The target is a bacterial nucleoside 2-deoxyribosyltransferase, an enzyme that transfers deoxyribose between nucleobases. The site is a mostly helical surface of nonpolar side chains bordered by charged ones.

Target sequence: MRIFIICSVRNVDAPYFDTVNAYARKLEIQGHRVHLPARDTNQNKPGITICRQNLENIRRADEVHIFYNGRSQGTHFDMGMAFSLGKPIVVVKNEPYGEGKSFPRMLDEWMVANGGTHSI

Starting 91-residue minibinder: MSREERRELRRRFLRIHDEFLEEIEEAEDEDGELAPFFELLAEAFRDFYEMGRREGPDEDDEDYDEFLEEIIELLERARRNFRRRRRRRRQ

In silico complex, binder last:
Amino acid sequence: MRIFIICSVRNVDAPYFDTVNAYARKLEIQGHRVHLPARDTNQNKPGITICRQNLENIRRADEVHIFYNGRSQGTHFDMGMAFSLGKPIVVVKNEPYGEGKSFPRMLDEWMVANGGTHSI
Amino acid sequence: MSREERRELRRRFLRIHDEFLEEIEEAEDEDGELAPFFELLAEAFRDFYEMGRREGPDEDDEDYDEFLEEIIELLERARRNFRRRRRRRRQ
């Protein structure tokens, strides 16, 4: 299965980085093809080029797995592309939310509507 | 792409984006599950549009223009999916 991981690349601490990489390795040990942007996309390219590469890889993906970060505009943009393409999602990490509109709430609702799961 | 074509592309994005937000607002009480998501999705694509506008829409940036075309296509797909979902709820 081809899996695209939506995660923050910039402004991340070492525990976050270790968690995301360990998750990607776990999937690869299970036999999946994993695209992890921090590892597999050339981050030295202009931001538009990076976004276009992410879109291409999301199109190819069978599932999109999400480490949500509310401070990451790149995370929000990639989520928009995955939703527009109708990709199944797995929410690996979310954030707390209250009543009202928010991306963390939308992720849980998207997961329920599309039969996705919340995974740690 | 010519300067006039770039300006028309950007006007087309704004038109579709604004129309979609109006449609979401009209349906908000009818589709409480995903209407807020469609609104937040449109806002994320608007942020991409604003990034290109700050870098100068009159400047030659072929990568931005090509990607904006793809973003418009994705926004139109999202709008079609929203309309299809809305029709099913009414049935």

All structures and binding outcomes here were computed, not measured.

The starting binder laid F37, L41, F45 and F48 of its second helix across a patch containing target F77, G80, F83 and W110. Its third helix brought F67 and L74 against target L55, and acidic side chains to target R52 and R59. Each trial modified the incumbent, the best design up to that point.

In trial 1, E33D/N81R outperformed the starting design in silico and was kept. In helix 3, N81 had only grazed target S84, whereas the longer arginine lay against target F83 and hydrogen-bonded to its backbone. In helix 2, D33 lost the faint contact E33 had made with target E109. Either added reach or reduced charge repulsion could have helped.

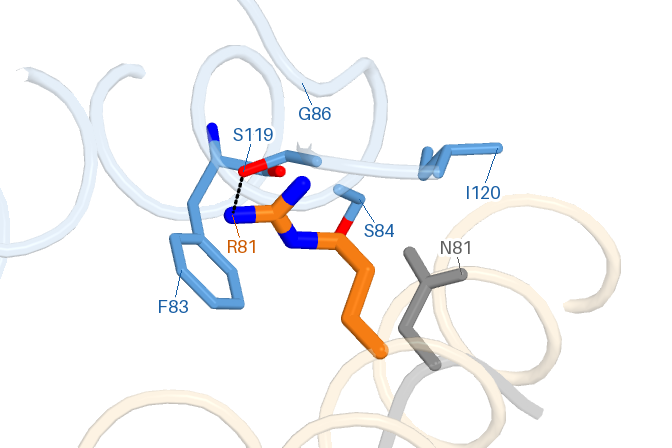
N81R near target F83, S84 and I120, with the old side chain gray, the new one orange and target residues blue. The close-ups each come from a single predicted structure, whose polar contacts are dashed; the text follows the consensus of the predictions, so the two can differ.

Trial 2 introduced L9I, and computed binding went up, so it was carried forward. Neither side chain at this helix 1 position touched the target consistently, leaving the gain unexplained by contacts.

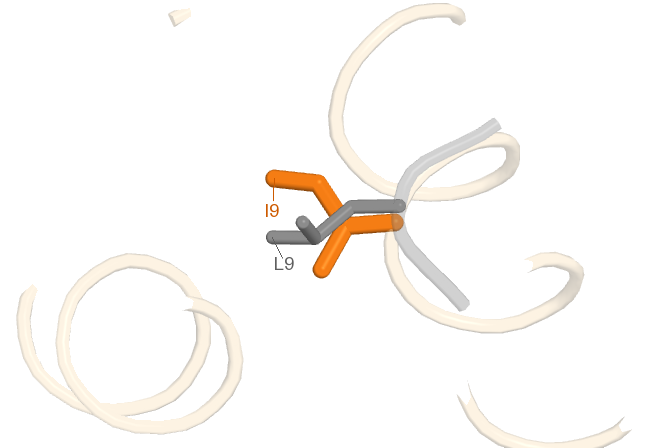
L9I, with no target residue near enough to draw.

With P36Q/R77W in trial 3, predicted binding was far weaker. The incumbent's P36 had rested on target K101 and M106, and its R77 on target L85. The variant could not be placed reliably on the target. A rigid indole may have fitted poorly where flexible arginine had been, but the substitutions were not separated.

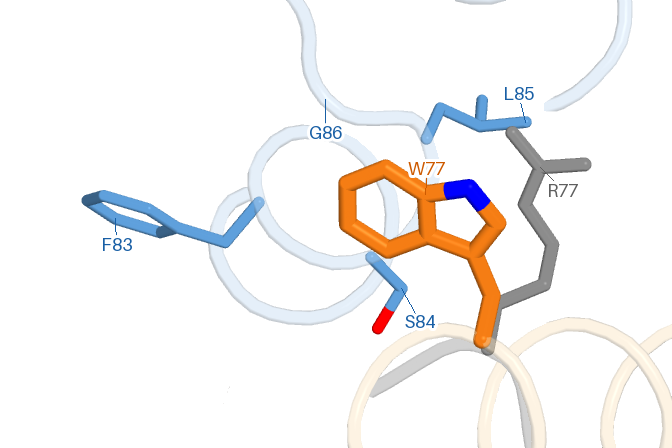
R77W beside target F83, S84, L85 and G86.

Trial 4, L34K/F37I/F45Y/R81Y, underperformed in silico. K34 lost the leucine's contact with target A113, while I37 retained the phenylalanine's partners. Y45 hydrogen-bonded to target S84 and the G80 backbone but no longer touched M81. Y81 stayed against target F83 without the arginine's hydrogen bond. The new polar contacts apparently did not repay the combined losses.

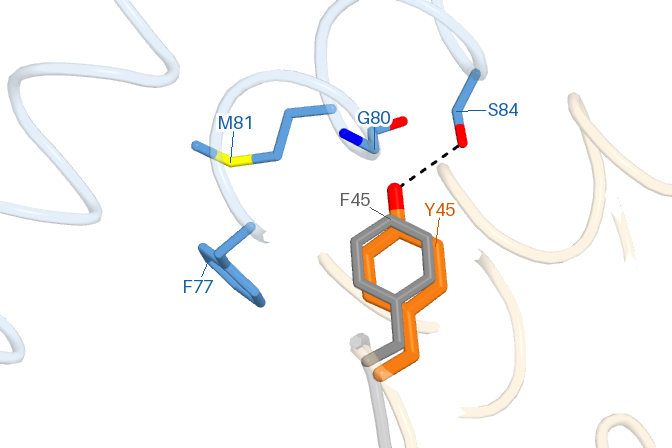
F45Y among target F77, G80, M81 and S84.

R81L, in trial 5, was predicted to be neutral and was not adopted. Leucine traded both of the arginine's interactions with target F83 for contact with S84, suggesting that the backbone hydrogen bond was dispensable.

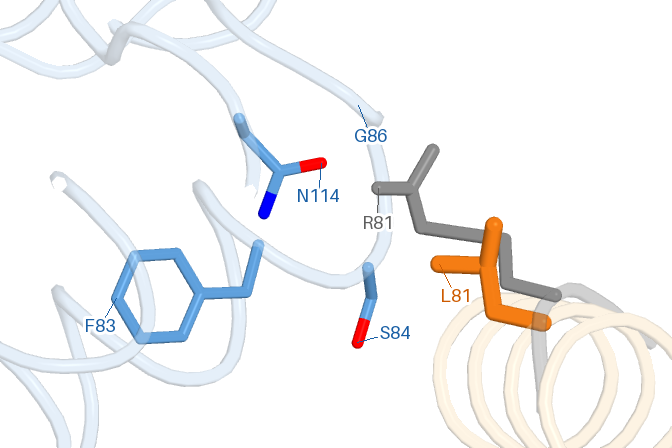
R81L near target F83, S84, G86 and N114.

Trial 6 paired E70Y/R81W, and computed binding fell sharply. The incumbent's E70 had touched target L55 and formed salt bridges with R52 and R59, which tyrosine cannot make. Lost charge pairing or the bulk of W81 near target F83 might have been responsible, but no dependable pose emerged to distinguish them.

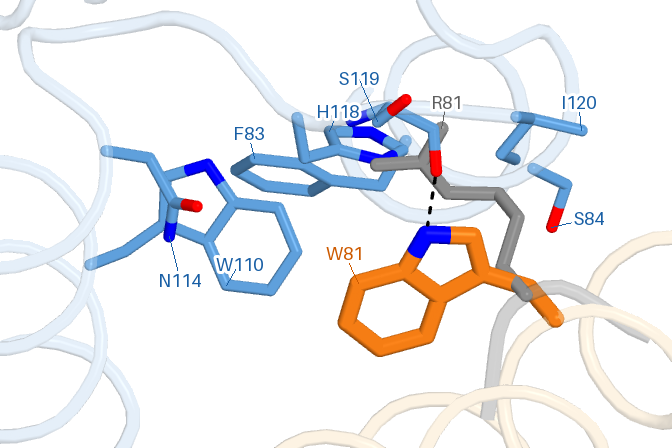
R81W near target F83, S84, W110 and I120.

In trial 7, L34I/F45L was predicted to be deleterious. I34 lost contact with target A113, and L45 still met target F77 and G80 but no longer reached M81. The same contacts had vanished in trial 4, so both leucine at 34 and phenylalanine at 45 may have mattered.

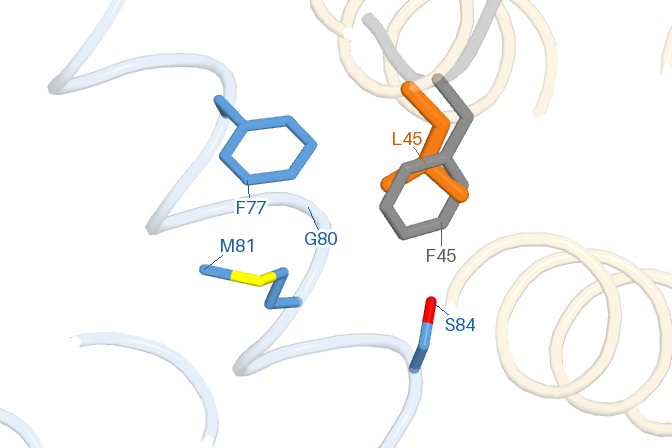
F45L against target F77, G80, M81 and S84.

Predicted binding was stronger with L41F/A78L in trial 8, which became the incumbent. L41 had touched target G80 and F83; the ring kept these and added M79, F103 and W110. Glycine's lack of a side chain plausibly left room for it. In helix 3, L78 met target F83 where alanine had met S84, and binder F37 also gained target F103. The broader nonpolar contact seemed to outweigh the loss of binder E39's salt bridge to target K101.

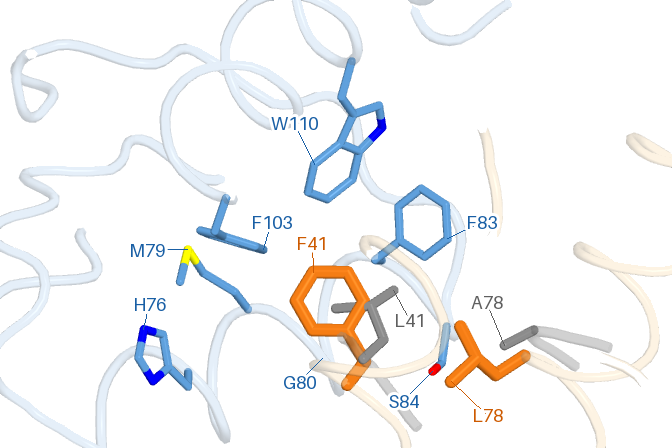
L41F and A78L around target M79, G80, F83, S84, F103 and W110.

Trial 9 combined L40V/Y49F/D63E/F67M, outperformed the incumbent in silico and replaced it. E63, one methylene longer than aspartate, kept the salt bridge to target R52 while adding contact with I48 and a hydrogen bond to T49. M67 preserved the ring's contacts with target C51, R52, L55 and F77, V40 stayed on target H76 and F103, and position 49 remained off the interface. Binder F48 gained target C51 and binder M51 gained target I48, although E70 lost its bridge to R52. E63 offered the most visible explanation, but was not tested alone.

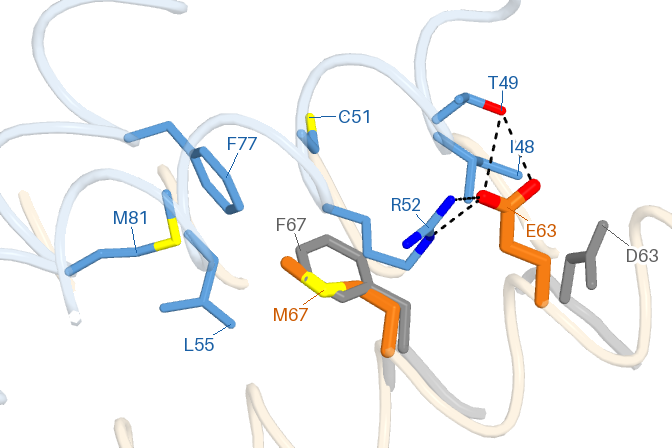
F67M and D63E near target I48, T49, C51, R52, L55 and F77.

Computed binding went down with F37L/F48M in trial 10. In helix 2, L37 no longer reached target W110 or I120, and M48 lost target I48. Binder M51 and E63 also came away from I48, though M67 gained it. The slimmer side chains probably covered this surface less well than the rings had.

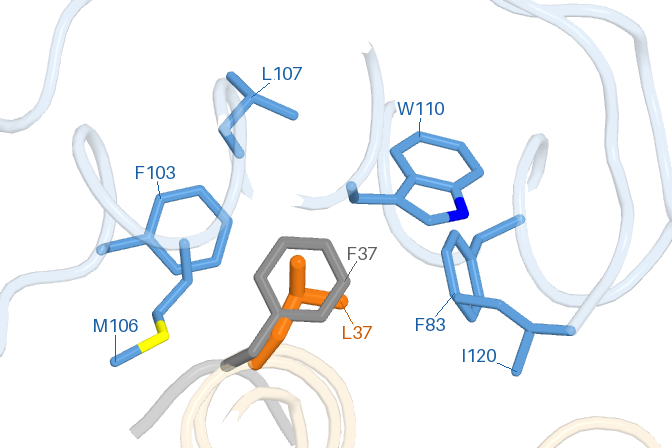
F37L among target F83, F103, M106, W110 and I120.

F41Y/F45G, in trial 11, was predicted to be strongly deleterious. Both original rings had covered target G80, with F41 extending to F103 and F45 to M81. No trustworthy pose was found for the variant. It may have suffered from a hydroxyl in nonpolar surroundings, from the cavity and helix flexibility that glycine brings, or from both.

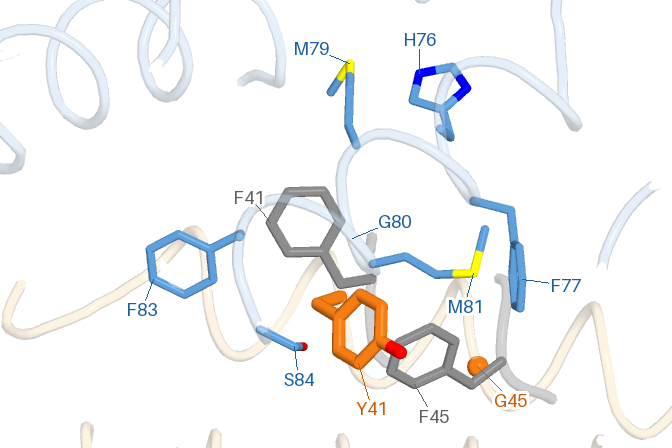
F41Y and F45G near target F77, M79, G80, M81 and F83.

Trial 12, F37N/Y64E, underperformed by a wide margin in silico. N37 hydrogen-bonded to the backbone of target M106 but gave up F83, W110 and I120. In helix 3, E64 still touched target I48, now placing a charge against it. Both substitutions put more polar groups on hydrophobic surface, a likely source of the penalty.

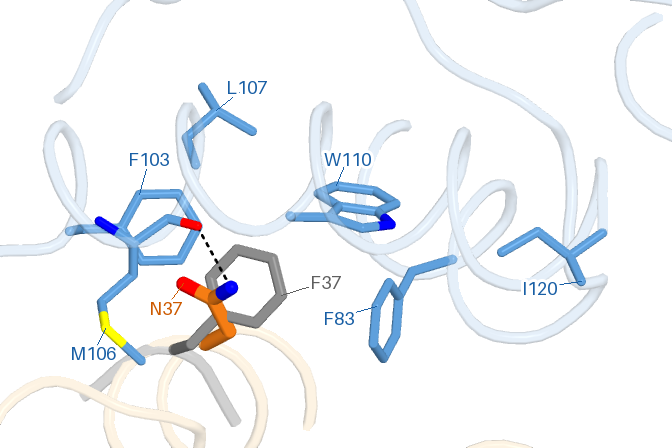
F37N facing target F83, F103, M106, W110 and I120.

For F38K/Y64L in trial 13, predicted binding was much weaker. K38 still met target F83 and L64 still met target I48, but binder V40, A44 and M51 lost target H76, F77 and I48, respectively. The two aromatic residues may have helped seat the helices, an effect their own contacts did not reveal.

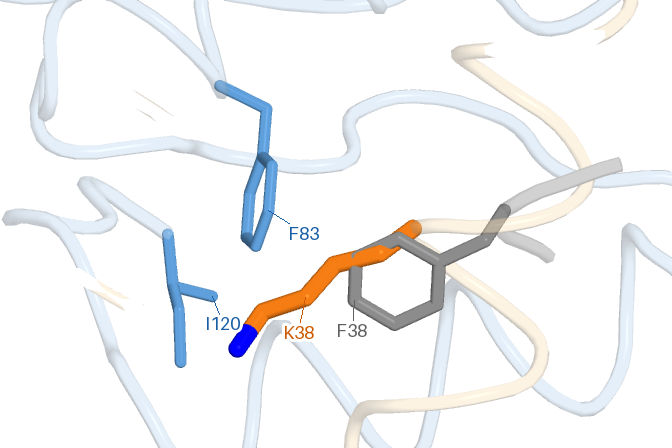
F38K beside target F83 and I120.

Trial 14 tested G56A, which left computed binding essentially unchanged and was not retained. This binder loop position made no lasting target contact as either residue.

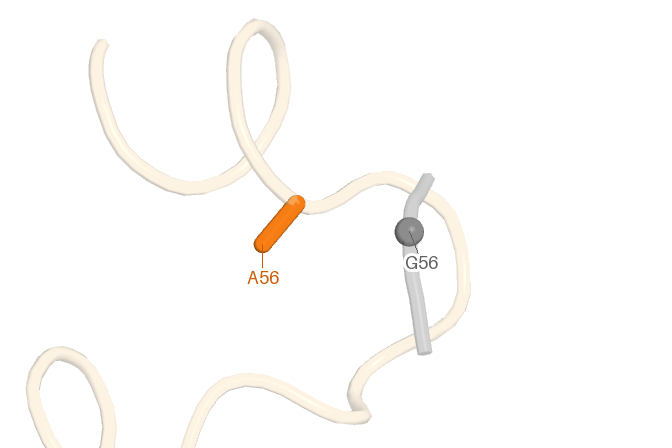
G56A, with the old binder overlaid on the new pose and no target residue near enough to draw.

In trial 15, F37L/R81D was predicted to be neutral, and the incumbent stood. L37 lost target I120 but this time held W110. D81 only brushed target F83, again suggesting that arginine was not essential, and binder L78 gained target S84. Leucine thus seemed tolerable at 37, pointing to F48M as the likelier liability in trial 10, unless D81 had compensated here.

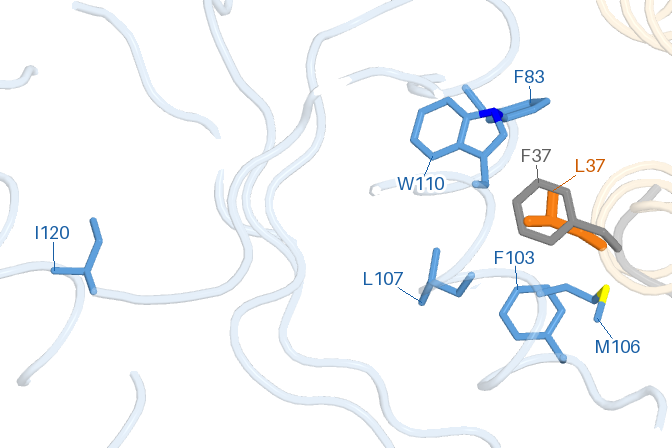
F37L near target F83, F103, M106, L107 and W110.

Trial 16, P36G/R85Q, was predicted to be beneficial and was kept. G36 lost the proline's contact with target K101, and Q85, in helix 3, lost the arginine's contact and backbone hydrogen bond with target I120. These losses did not explain the gain, although removing proline may have relaxed helix 2.

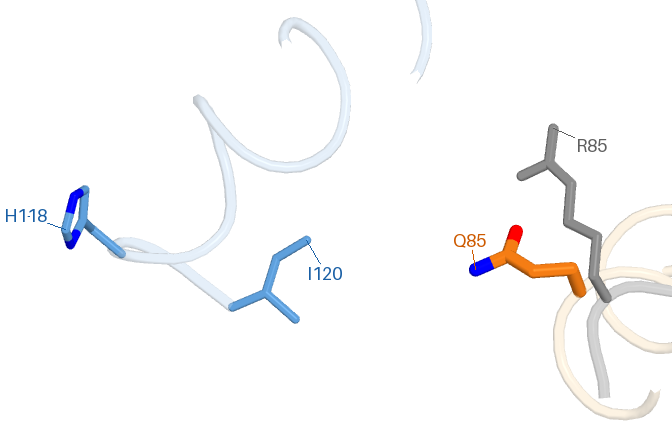
R85Q near target H118 and I120.

With F37M/F41H/E63R/L78I in trial 17, computed binding dropped steeply. M37 lost target F103 and M106, and the more polar H41 exchanged target M79 and F103 for M106 and W110, leaving neither in touch with F103. R63 lost the glutamate's bonds to target T49 and R52 and brought a like charge toward the latter. I78 kept target F83 and added S84. New salt bridges from binder E43 to target K101 and binder E66 to target R52 did not offset the combined changes.

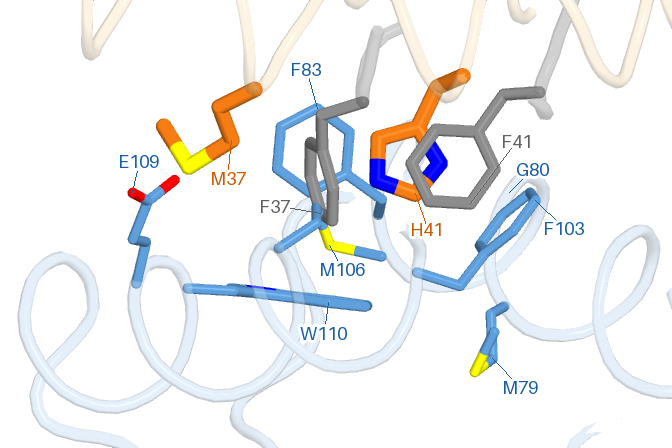
F41H and F37M among target M79, G80, F83, F103, M106 and W110.

The best design was that of trial 16, carrying L9I/E33D/P36G/L40V/L41F/Y49F/D63E/F67M/A78L/N81R/R85Q. It had a confidently modelled interface and far stronger predicted binding than the starting design.

Final sequence: MSREERREIRRRFLRIHDEFLEEIEEAEDEDGDLAGFFEVFAEAFRDFFEMGRREGPDEDDEEYDEMLEEIIELLERLRRRFRRQRRRRRQ

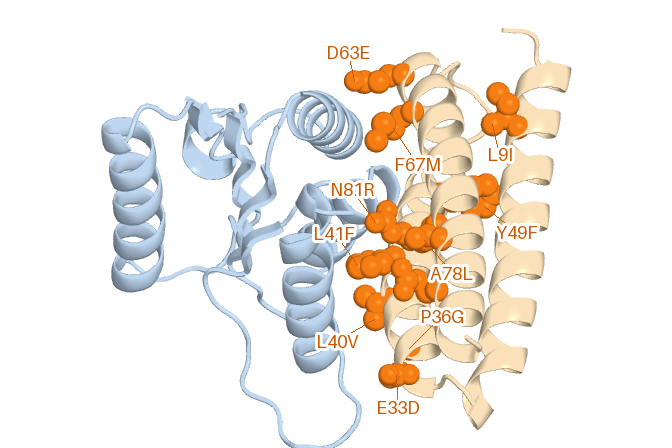
The final complex, with the target pale blue, the binder pale orange and side chains that differ from the start as orange spheres.

The predictions favored broad hydrophobic coverage from helix 2, though most evidence came from grouped substitutions. That meant phenylalanine at binder 41 and 45 over target G80, and a large nonpolar residue at 37, phenylalanine or perhaps leucine, against target F83, F103, M106 and W110. Binder F38 on target F83 and binder F48 on target C51 and F77 appeared best left aromatic.

From helix 3, the favored pattern was glutamate at 63 facing target T49 and R52, glutamate at 70 facing R59, and tyrosine at 64 against I48. Nonpolar M67, L74 and L78 covered the surface from target L55 to F83. Binder position 81 was comparatively permissive, although both variants with an aromatic residue there fared poorly. The predictions argued against polar or charged replacements in the aromatic cluster, shrinking binder F45, removing the acids opposite the target's arginines, and trading nonpolar contact for an extra hydrogen bond.